Scientist: The target is a DNA-binding protein from Bacillales.

Target sequence: MQRTVITPPEAAEFLGIHKETVYIMCRTNRLPHFRVGKKIYFRVDSLNEWINKQINESVQPINEEEA

Starting minibinder sequence: MRVETIVRALRQGNVSPDVLAHIAESLLRRYGRLLTPAERRTLERLRREAAALDELPPNDEAANRENDRVEREMAPVAVKLNRRYRAALAQ

Structure prediction before any mutation:
Amino acid sequence: MQRTVITPPEAAEFLGIHKETVYIMCRTNRLPHFRVGKKIYFRVDSLNEWINKQINESVQPINEEEA
Amino acid sequence: MRVETIVRALRQGNVSPDVLAHIAESLLRRYGRLLTPAERRTLERLRREAAALDELPPNDEAANRENDRVEREMAPVAVKLNRRYRAALAQ
């Protein structure tokens, strides 16, 4: 059970994407995150769950809202 | 980070201190030739202030207010830079 909380640079490393992309995805509500004051944090278990959701959604039929 | 994306983030607001420091560094590194000396000094100061704020506890109300000030001061520099960048691309 991982309840580890990580920062945006650590999340970028975890996901294999640039830190700037992590920030943009948070601002567009595309990546699970939380704030304490102004700072942004991530739970590793939430990121894993999100990854699983992305995998499941990739096998679903394309609909018109995905443009 | 492209300057257009930076302007959108600063207009939306509530930018974390680590991202403000990153934005300032990116503007200096990637767009330095379009900045005046005064603007460069301002961004260098704001980068240092944002980095220092990132070291403070996340629930510090005074630090949060200072973060808002840093963000507010950075926005007009980014906006002017974006206008210059777009003008340069049109030539």
């Amino acid at each position: 059970m991982q309840r580890t909380v990580i920062t945006p640079p650590e999340a970028a490393e975890f996901l294999g994407i640039h830190k700037e992309t992590v920030y943009i995805m948070c601002r567009t509500n595309r990546l699970p995150h939380f704030r304490v004051g102004k700072k942004i944090y991530f739970r590793v278990d939430s990121l894993n769950e999100w990854i699983n959701k992305q995998i499941n959604e990739s096998v679903q039929p394309i609909n018109e809202e995905e443009a | 980070m492209r300057v257009e994306t930076i302007v959108r983030a600063l207009r939306q607001g509530n930018v974390s201190p680590d991202v403000l420091a990153h934005i300032a560094e990116s503007l200096l590194r990637r767009y330095g030739r379009l900045l005046t000396p005064a603007e460069r000094r301002t961004l260098e100061r704001l980068r240092r202030e944002a980095a220092a704020l990132d070291e403070l506890p996340p629930n510090d109300e005074a630090a949060n207010r200072e973060n808002d000030r840093v963000e507010r001061e950075m926005a007009p520099v980014a906006v002017k830079l974006n206008r210059r960048y777009r003008a340069a691309l049109a030539q």

Colleague: All structures and effects on binding here are computed predictions, not measurements.

Scientist: Is the binder mutant Gln12Lys/His22Tyr likely to gain or lose affinity?

Colleague: It is predicted to gain a great deal, and becomes the working design. Binder His22 touches and hydrogen-bonds to target Glu20. Tyrosine does both and also lies against target Lys19 and Tyr23. At binder position 12, glutamine rests on target Arg27 and hydrogen-bonds to it, while lysine bonds to its backbone. The larger ring plausibly buries more surface, but either change could be responsible.

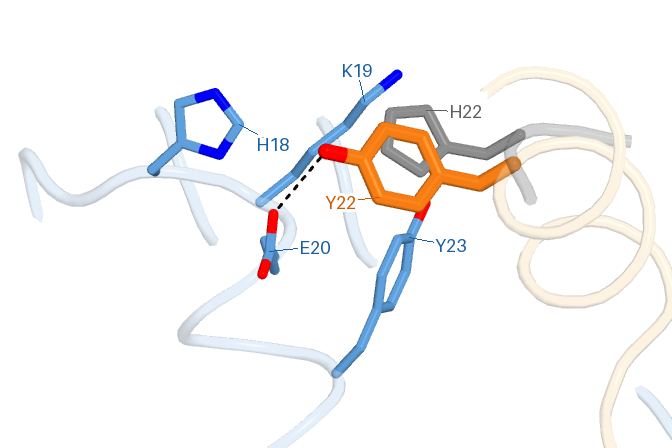
His22Tyr beside target Lys19, Glu20 and Tyr23, with the old side chain in gray, the new one in orange and target residues in blue. Here and below, any dashes link polar atoms that lie close in one sampled model; the description keeps to bonds found in a majority of the models.

Scientist: Does Met1Gln help or hurt?

Colleague: It hurts predicted binding badly, so Met1 stays. That binder methionine lies against target Glu20 and hydrogen-bonds to it through the backbone. Glutamine is more polar and may fit less well, but the mutant cannot be placed reliably on the target, so the cause is uncertain.

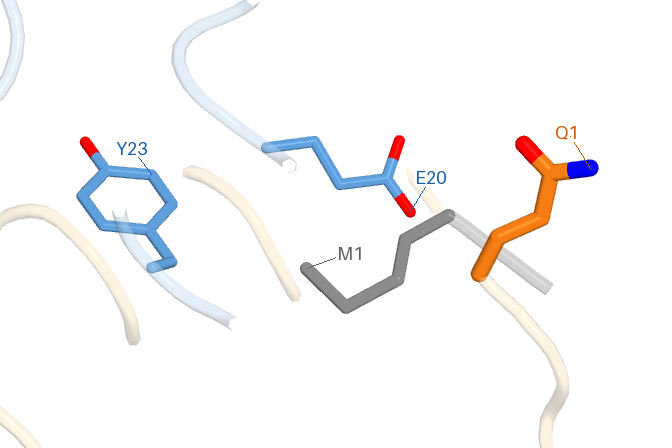
Met1Gln, with target Glu20 and Tyr23.

Scientist: Is binding gained or reduced with Val19Tyr?

Colleague: Gained, by prediction, and the change is carried forward. Both valine and tyrosine at this spot in the binder's second helix touch target Tyr23, and neighboring binder Asp18 now hydrogen-bonds to that same residue. An aromatic ring may offer Tyr23 a broader surface than valine does, while helping the aspartate line up.

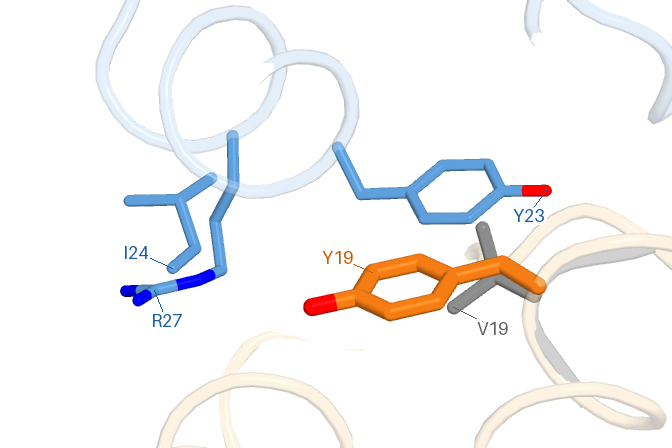
Val19Tyr, with target Tyr23, Ile24 and Arg27.

Scientist: Compared with the working design, does Pro17Phe/Asp18Arg improve binding?

Colleague: No, predicted binding declines sharply, and neither change is kept. Binder Pro17 sits against target Lys38 and Lys39, and binder Asp18 bonds to target Tyr23. The mutant's position is too uncertain to describe new contacts. Losing proline's rigidity could matter, as could reversing a charge near those lysines.

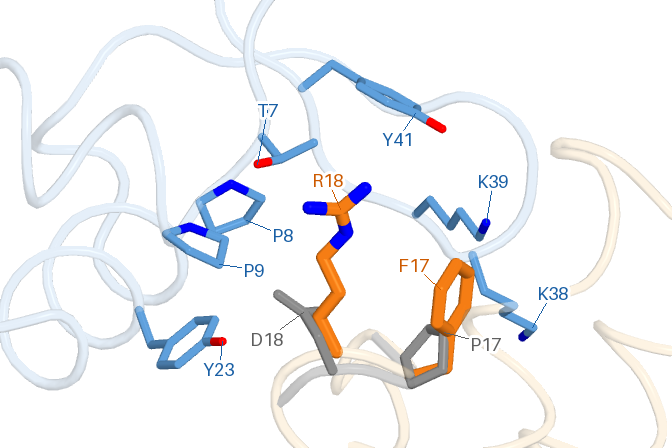
Pro17Phe/Asp18Arg laid onto the earlier design's pose, with target Pro9, Tyr23, Lys38 and Lys39.

Scientist: Should Glu55Asp raise or lower affinity?

Colleague: Likely neither; computed affinity holds, and the working design keeps Glu55. This residue in the binder's third helix only grazes target Lys39, as does aspartate. Shortening a peripheral side chain while preserving its charge probably alters little that the target encounters.

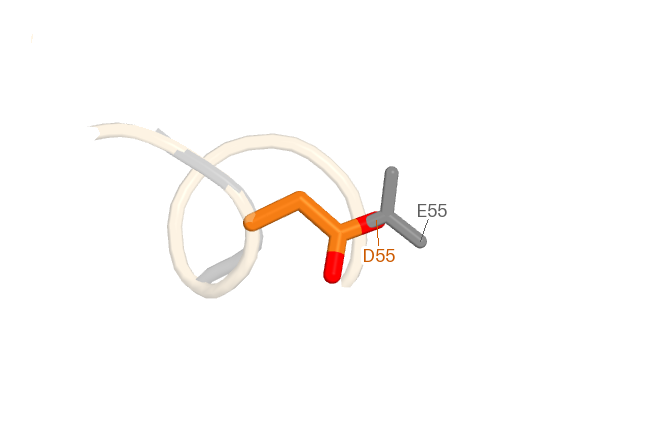
Glu55Asp, with no target residue near enough to be drawn.

Scientist: Is Asn14Leu a help or a hindrance?

Colleague: A major hindrance to predicted binding, so Asn14 stays. From a binder loop, it makes a backbone hydrogen bond to target Arg35 and a side-chain one to target Lys38. Leucine preserves the backbone bond, but its hydrocarbon side chain cannot bond to the lysine. That suggests this charged patch needs a polar partner.

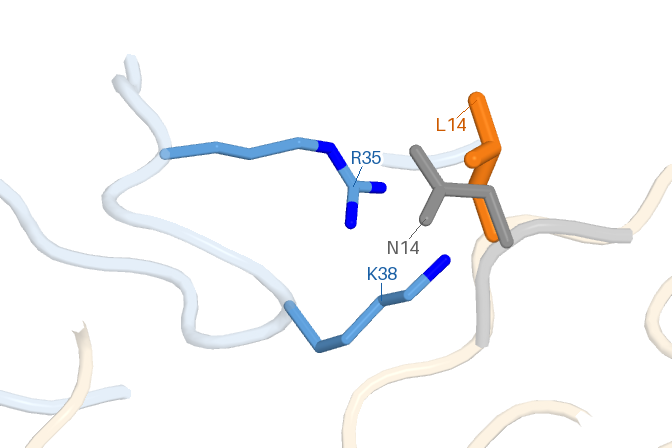
Asn14Leu, with target Arg35 and Lys38.

Scientist: Does binding grow or shrink with Leu56Asp?

Colleague: Neither; it is predicted to be about the same, and Leu56 remains. This binder loop position hydrogen-bonds to target Lys39 through the backbone, which either residue can do. Elsewhere, binder Ala9, Gly13 and Asn14 gain backbone bonds to target Arg27 while binder Lys12 stops leaning on it, with no evident net benefit.

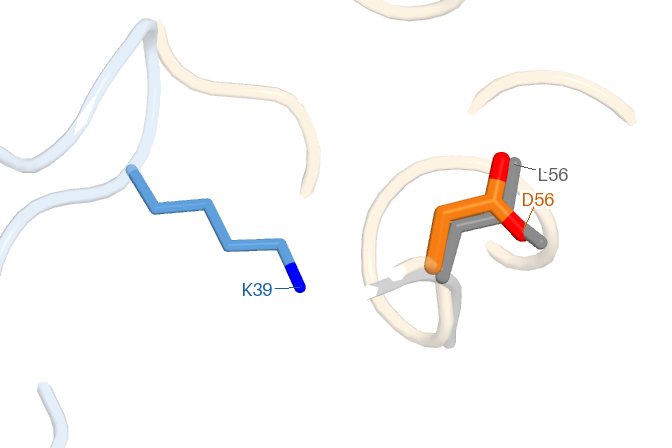
Leu56Asp, with target Lys39.

Scientist: Does the Asp18Leu mutant bind better than the working design?

Colleague: No, modelled binding declines, so Asp18 is retained. The binder's aspartate touches and hydrogen-bonds to target Tyr23, whereas leucine meets target Pro9 instead. Binder Thr5 and Lys12 also lose their packing against target Ile24 and Arg27, respectively. Binder Ala9, Gly13 and Asn14 gain backbone bonds to Arg27, but these apparently do not cover the losses.

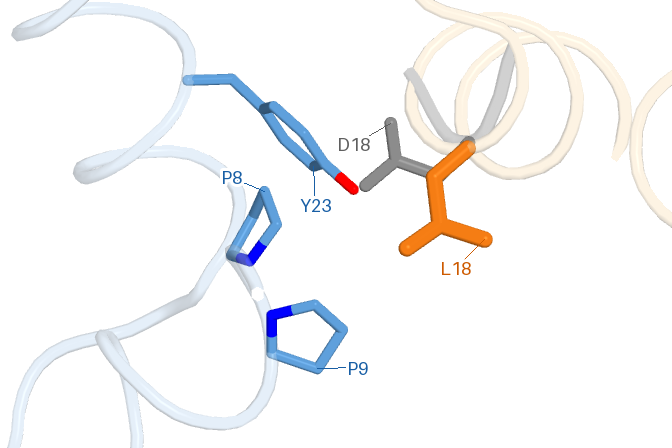
Asp18Leu, with target Pro8, Pro9 and Tyr23.

Scientist: Would you expect Tyr22Trp/Leu53Ile to gain or lose affinity?

Colleague: It is expected to lose affinity, and is set aside. Tryptophan at binder position 22 still covers target Lys19 and Glu20, but gives up tyrosine's contact with target Tyr23 and its hydrogen bond to Glu20. Binder residue 53 hardly reaches target Lys39 in either form. A poorer fit of the bulkier ring seems plausible, though isoleucine might also unsettle the third helix.

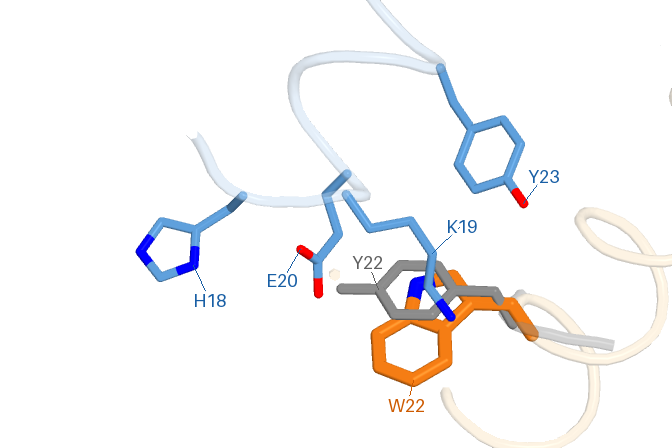
Tyr22Trp, with target Lys19, Glu20 and Tyr23.

Scientist: Does Lys12Leu/Tyr22Ala help or hurt?

Colleague: It hurts greatly in the prediction, and the working design stands. Binder Lys12 lies along target Arg27 and bonds to its backbone, while leucine scarcely meets it. Binder Tyr22 spans target Lys19, Glu20 and Tyr23, while alanine only brushes Lys19. Two contact patches are stripped at once, which probably explains the drop but leaves each one's share unknown.

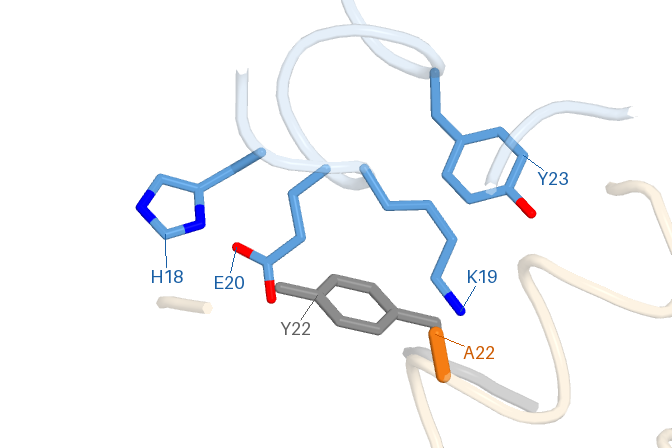
Tyr22Ala, with target Lys19, Glu20 and Tyr23.

Scientist: With Ala9Glu/Tyr22Phe, is binding gained or reduced?

Colleague: A gain is predicted, and both changes enter the working design. Ala9, in the binder's first helix, hardly reaches target Arg27. Glutamate lies against target Ile24 and Arg27, and makes a salt bridge and a backbone hydrogen bond with the arginine. Binder Gly13 and Asn14 add backbone bonds to Arg27, and Asn14 adds a bond to target Arg35, although binder Thr5 and Lys12 lose their packing.

Binder Phe22 still covers target Lys19, Glu20 and Tyr23, without the hydrogen bond to Glu20. The new charge pair may drive the gain, with the hydroxyl dispensable, but neither change appears alone.

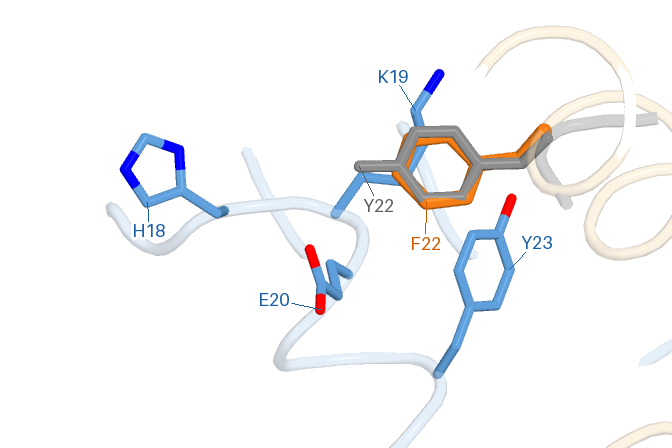
Tyr22Phe, with target Lys19, Glu20 and Tyr23.

Scientist: Is Asn14Leu/Asp18Leu an improvement on that working design?

Colleague: No, computed binding falls steeply, and both changes are dropped. Binder Asn14 bonds to target Arg27, Arg35 and Lys38, and binder Asp18 to target Tyr23. No dependable arrangement emerges for the mutant, but leucines cannot supply side-chain hydrogen bonds, and each change is also unfavorable alone in the earlier working design.

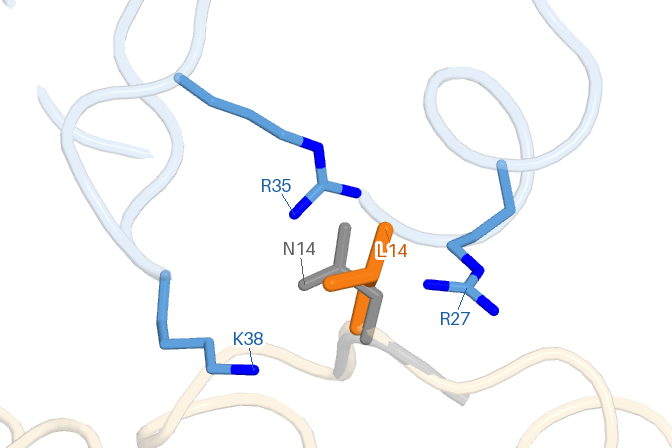
Asn14Leu, with target Arg27, Arg35 and Lys38.

Scientist: Is affinity likely to rise or fall with Leu53Trp/Asp54Trp?

Colleague: It is predicted to fall a long way, so neither is adopted. Binder Trp54 keeps aspartate's backbone bond to target Lys39 and adds packing against target Thr7 and Lys39, while binder residue 53 stays at the fringe. These contacts do not explain the loss. Two bulky rings may disturb the third helix, or removing an acid near a lysine may be costly.

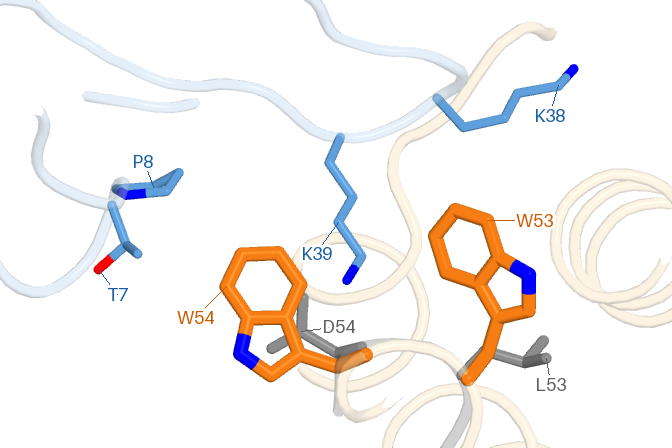
Leu53Trp/Asp54Trp, with target Thr7, Pro8, Lys38 and Lys39.

Scientist: Does Asp18Glu/Leu53His benefit binding or harm it?

Colleague: It does severe harm to modelled binding and is not kept. Binder Glu18 touches target Pro9 and Tyr23 but lacks aspartate's hydrogen bond to Tyr23. Binder His53, like leucine, only skims target Lys39. Binder Pro58 gains contact with Lys39, and binder Asn67 loses contact with target Lys38. The longer acid may be poorly placed for bonding, though histidine could share the blame.

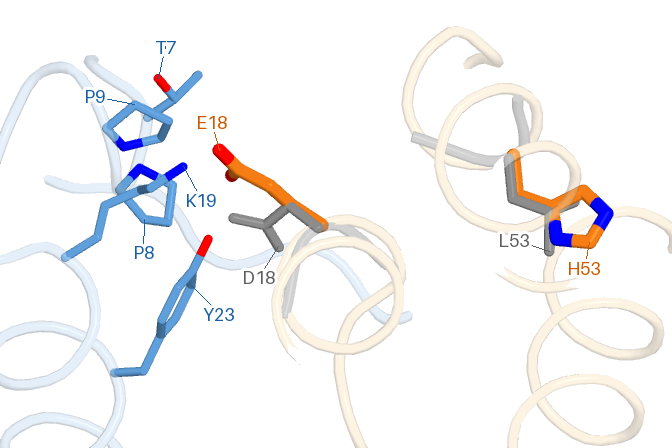
Asp18Glu/Leu53His, with target Thr7, Pro9, Lys19 and Tyr23.

Scientist: Is binding strengthened or weakened by Tyr19Val/Asn67Tyr?

Colleague: Greatly weakened, according to the prediction, so the working design is unchanged. Binder Tyr19 by now touches both target Tyr23 and Arg27, but valine reaches only Tyr23. Binder Glu9 trades its packing and backbone bond with Arg27 for contacts with Tyr23, which binder Val15 also meets, and binder Asp18 loses its hydrogen bond. Binder residue 67 touches target Lys38 either way. The rearrangement may contribute, but this pair cannot separate the two changes.

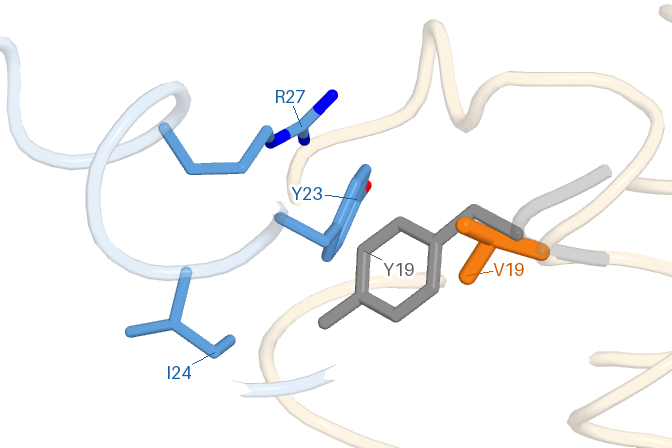
Tyr19Val, with target Tyr23, Ile24 and Arg27.

Scientist: Does Asn67Tyr alone improve on the working design?

Colleague: No, predicted binding declines heavily, and Asn67 stays. Both side chains rest against target Lys38 from the binder's fourth helix, and binder Pro58 gains contact with target Lys39, so the contacts offer no clear cause. Since this change is so damaging alone, the previous loss cannot simply be assigned to Tyr19Val.

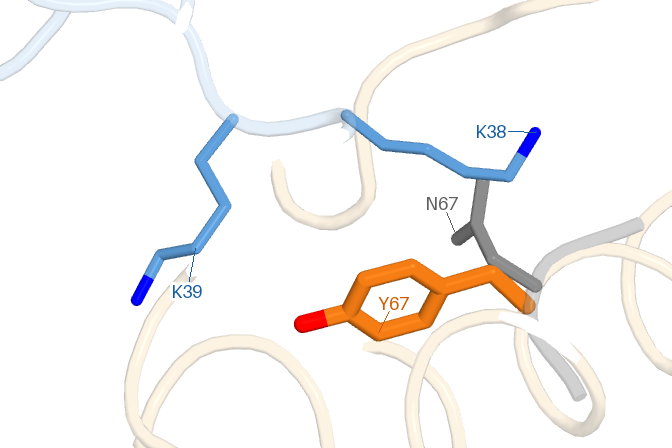
Asn67Tyr, with target Lys38 and Lys39.

Scientist: Which design comes out best overall?

Colleague: The one carrying Ala9Glu/Gln12Lys/Val19Tyr/His22Phe. It is predicted to bind far better than the starting design, and its interface is modelled with confidence.

Final sequence: MRVETIVRELRKGNVSPDYLAFIAESLLRRYGRLLTPAERRTLERLRREAAALDELPPNDEAANRENDRVEREMAPVAVKLNRRYRAALAQ

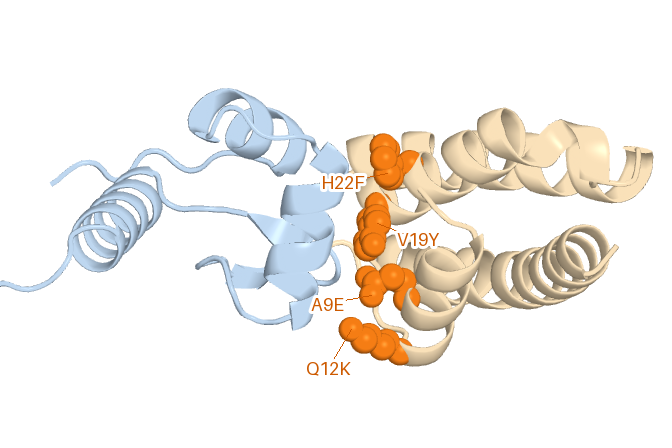
The whole final complex, with the target in pale blue, the binder in pale orange and side chains that differ from the start as orange spheres.

Scientist: What does this target want from a binder?

Colleague: The predictions favor aromatic rings around target Tyr23: tyrosine at binder position 19, and phenylalanine or tyrosine at 22, spanning target Lys19 and Glu20 as well. Beside them they favor well-placed polar groups, with binder Asp18 bonding to target Tyr23 and binder Asn14 to target Arg35 and Lys38. The best design also pairs binder Glu9 with target Arg27 and binder Asp68 with target Lys38, though neither salt bridge is tested in isolation.

They favor keeping binder Met1 and Asn67, and avoiding leucine at 14 or 18. Alanine or tryptophan at 22, phenylalanine at 17, arginine or glutamate at 18, and tryptophans at 53 and 54 all look unfavorable, although that evidence comes from paired changes. Binder positions 55 and 56, which meet the target only glancingly or through the backbone, accept aspartate with no predicted gain.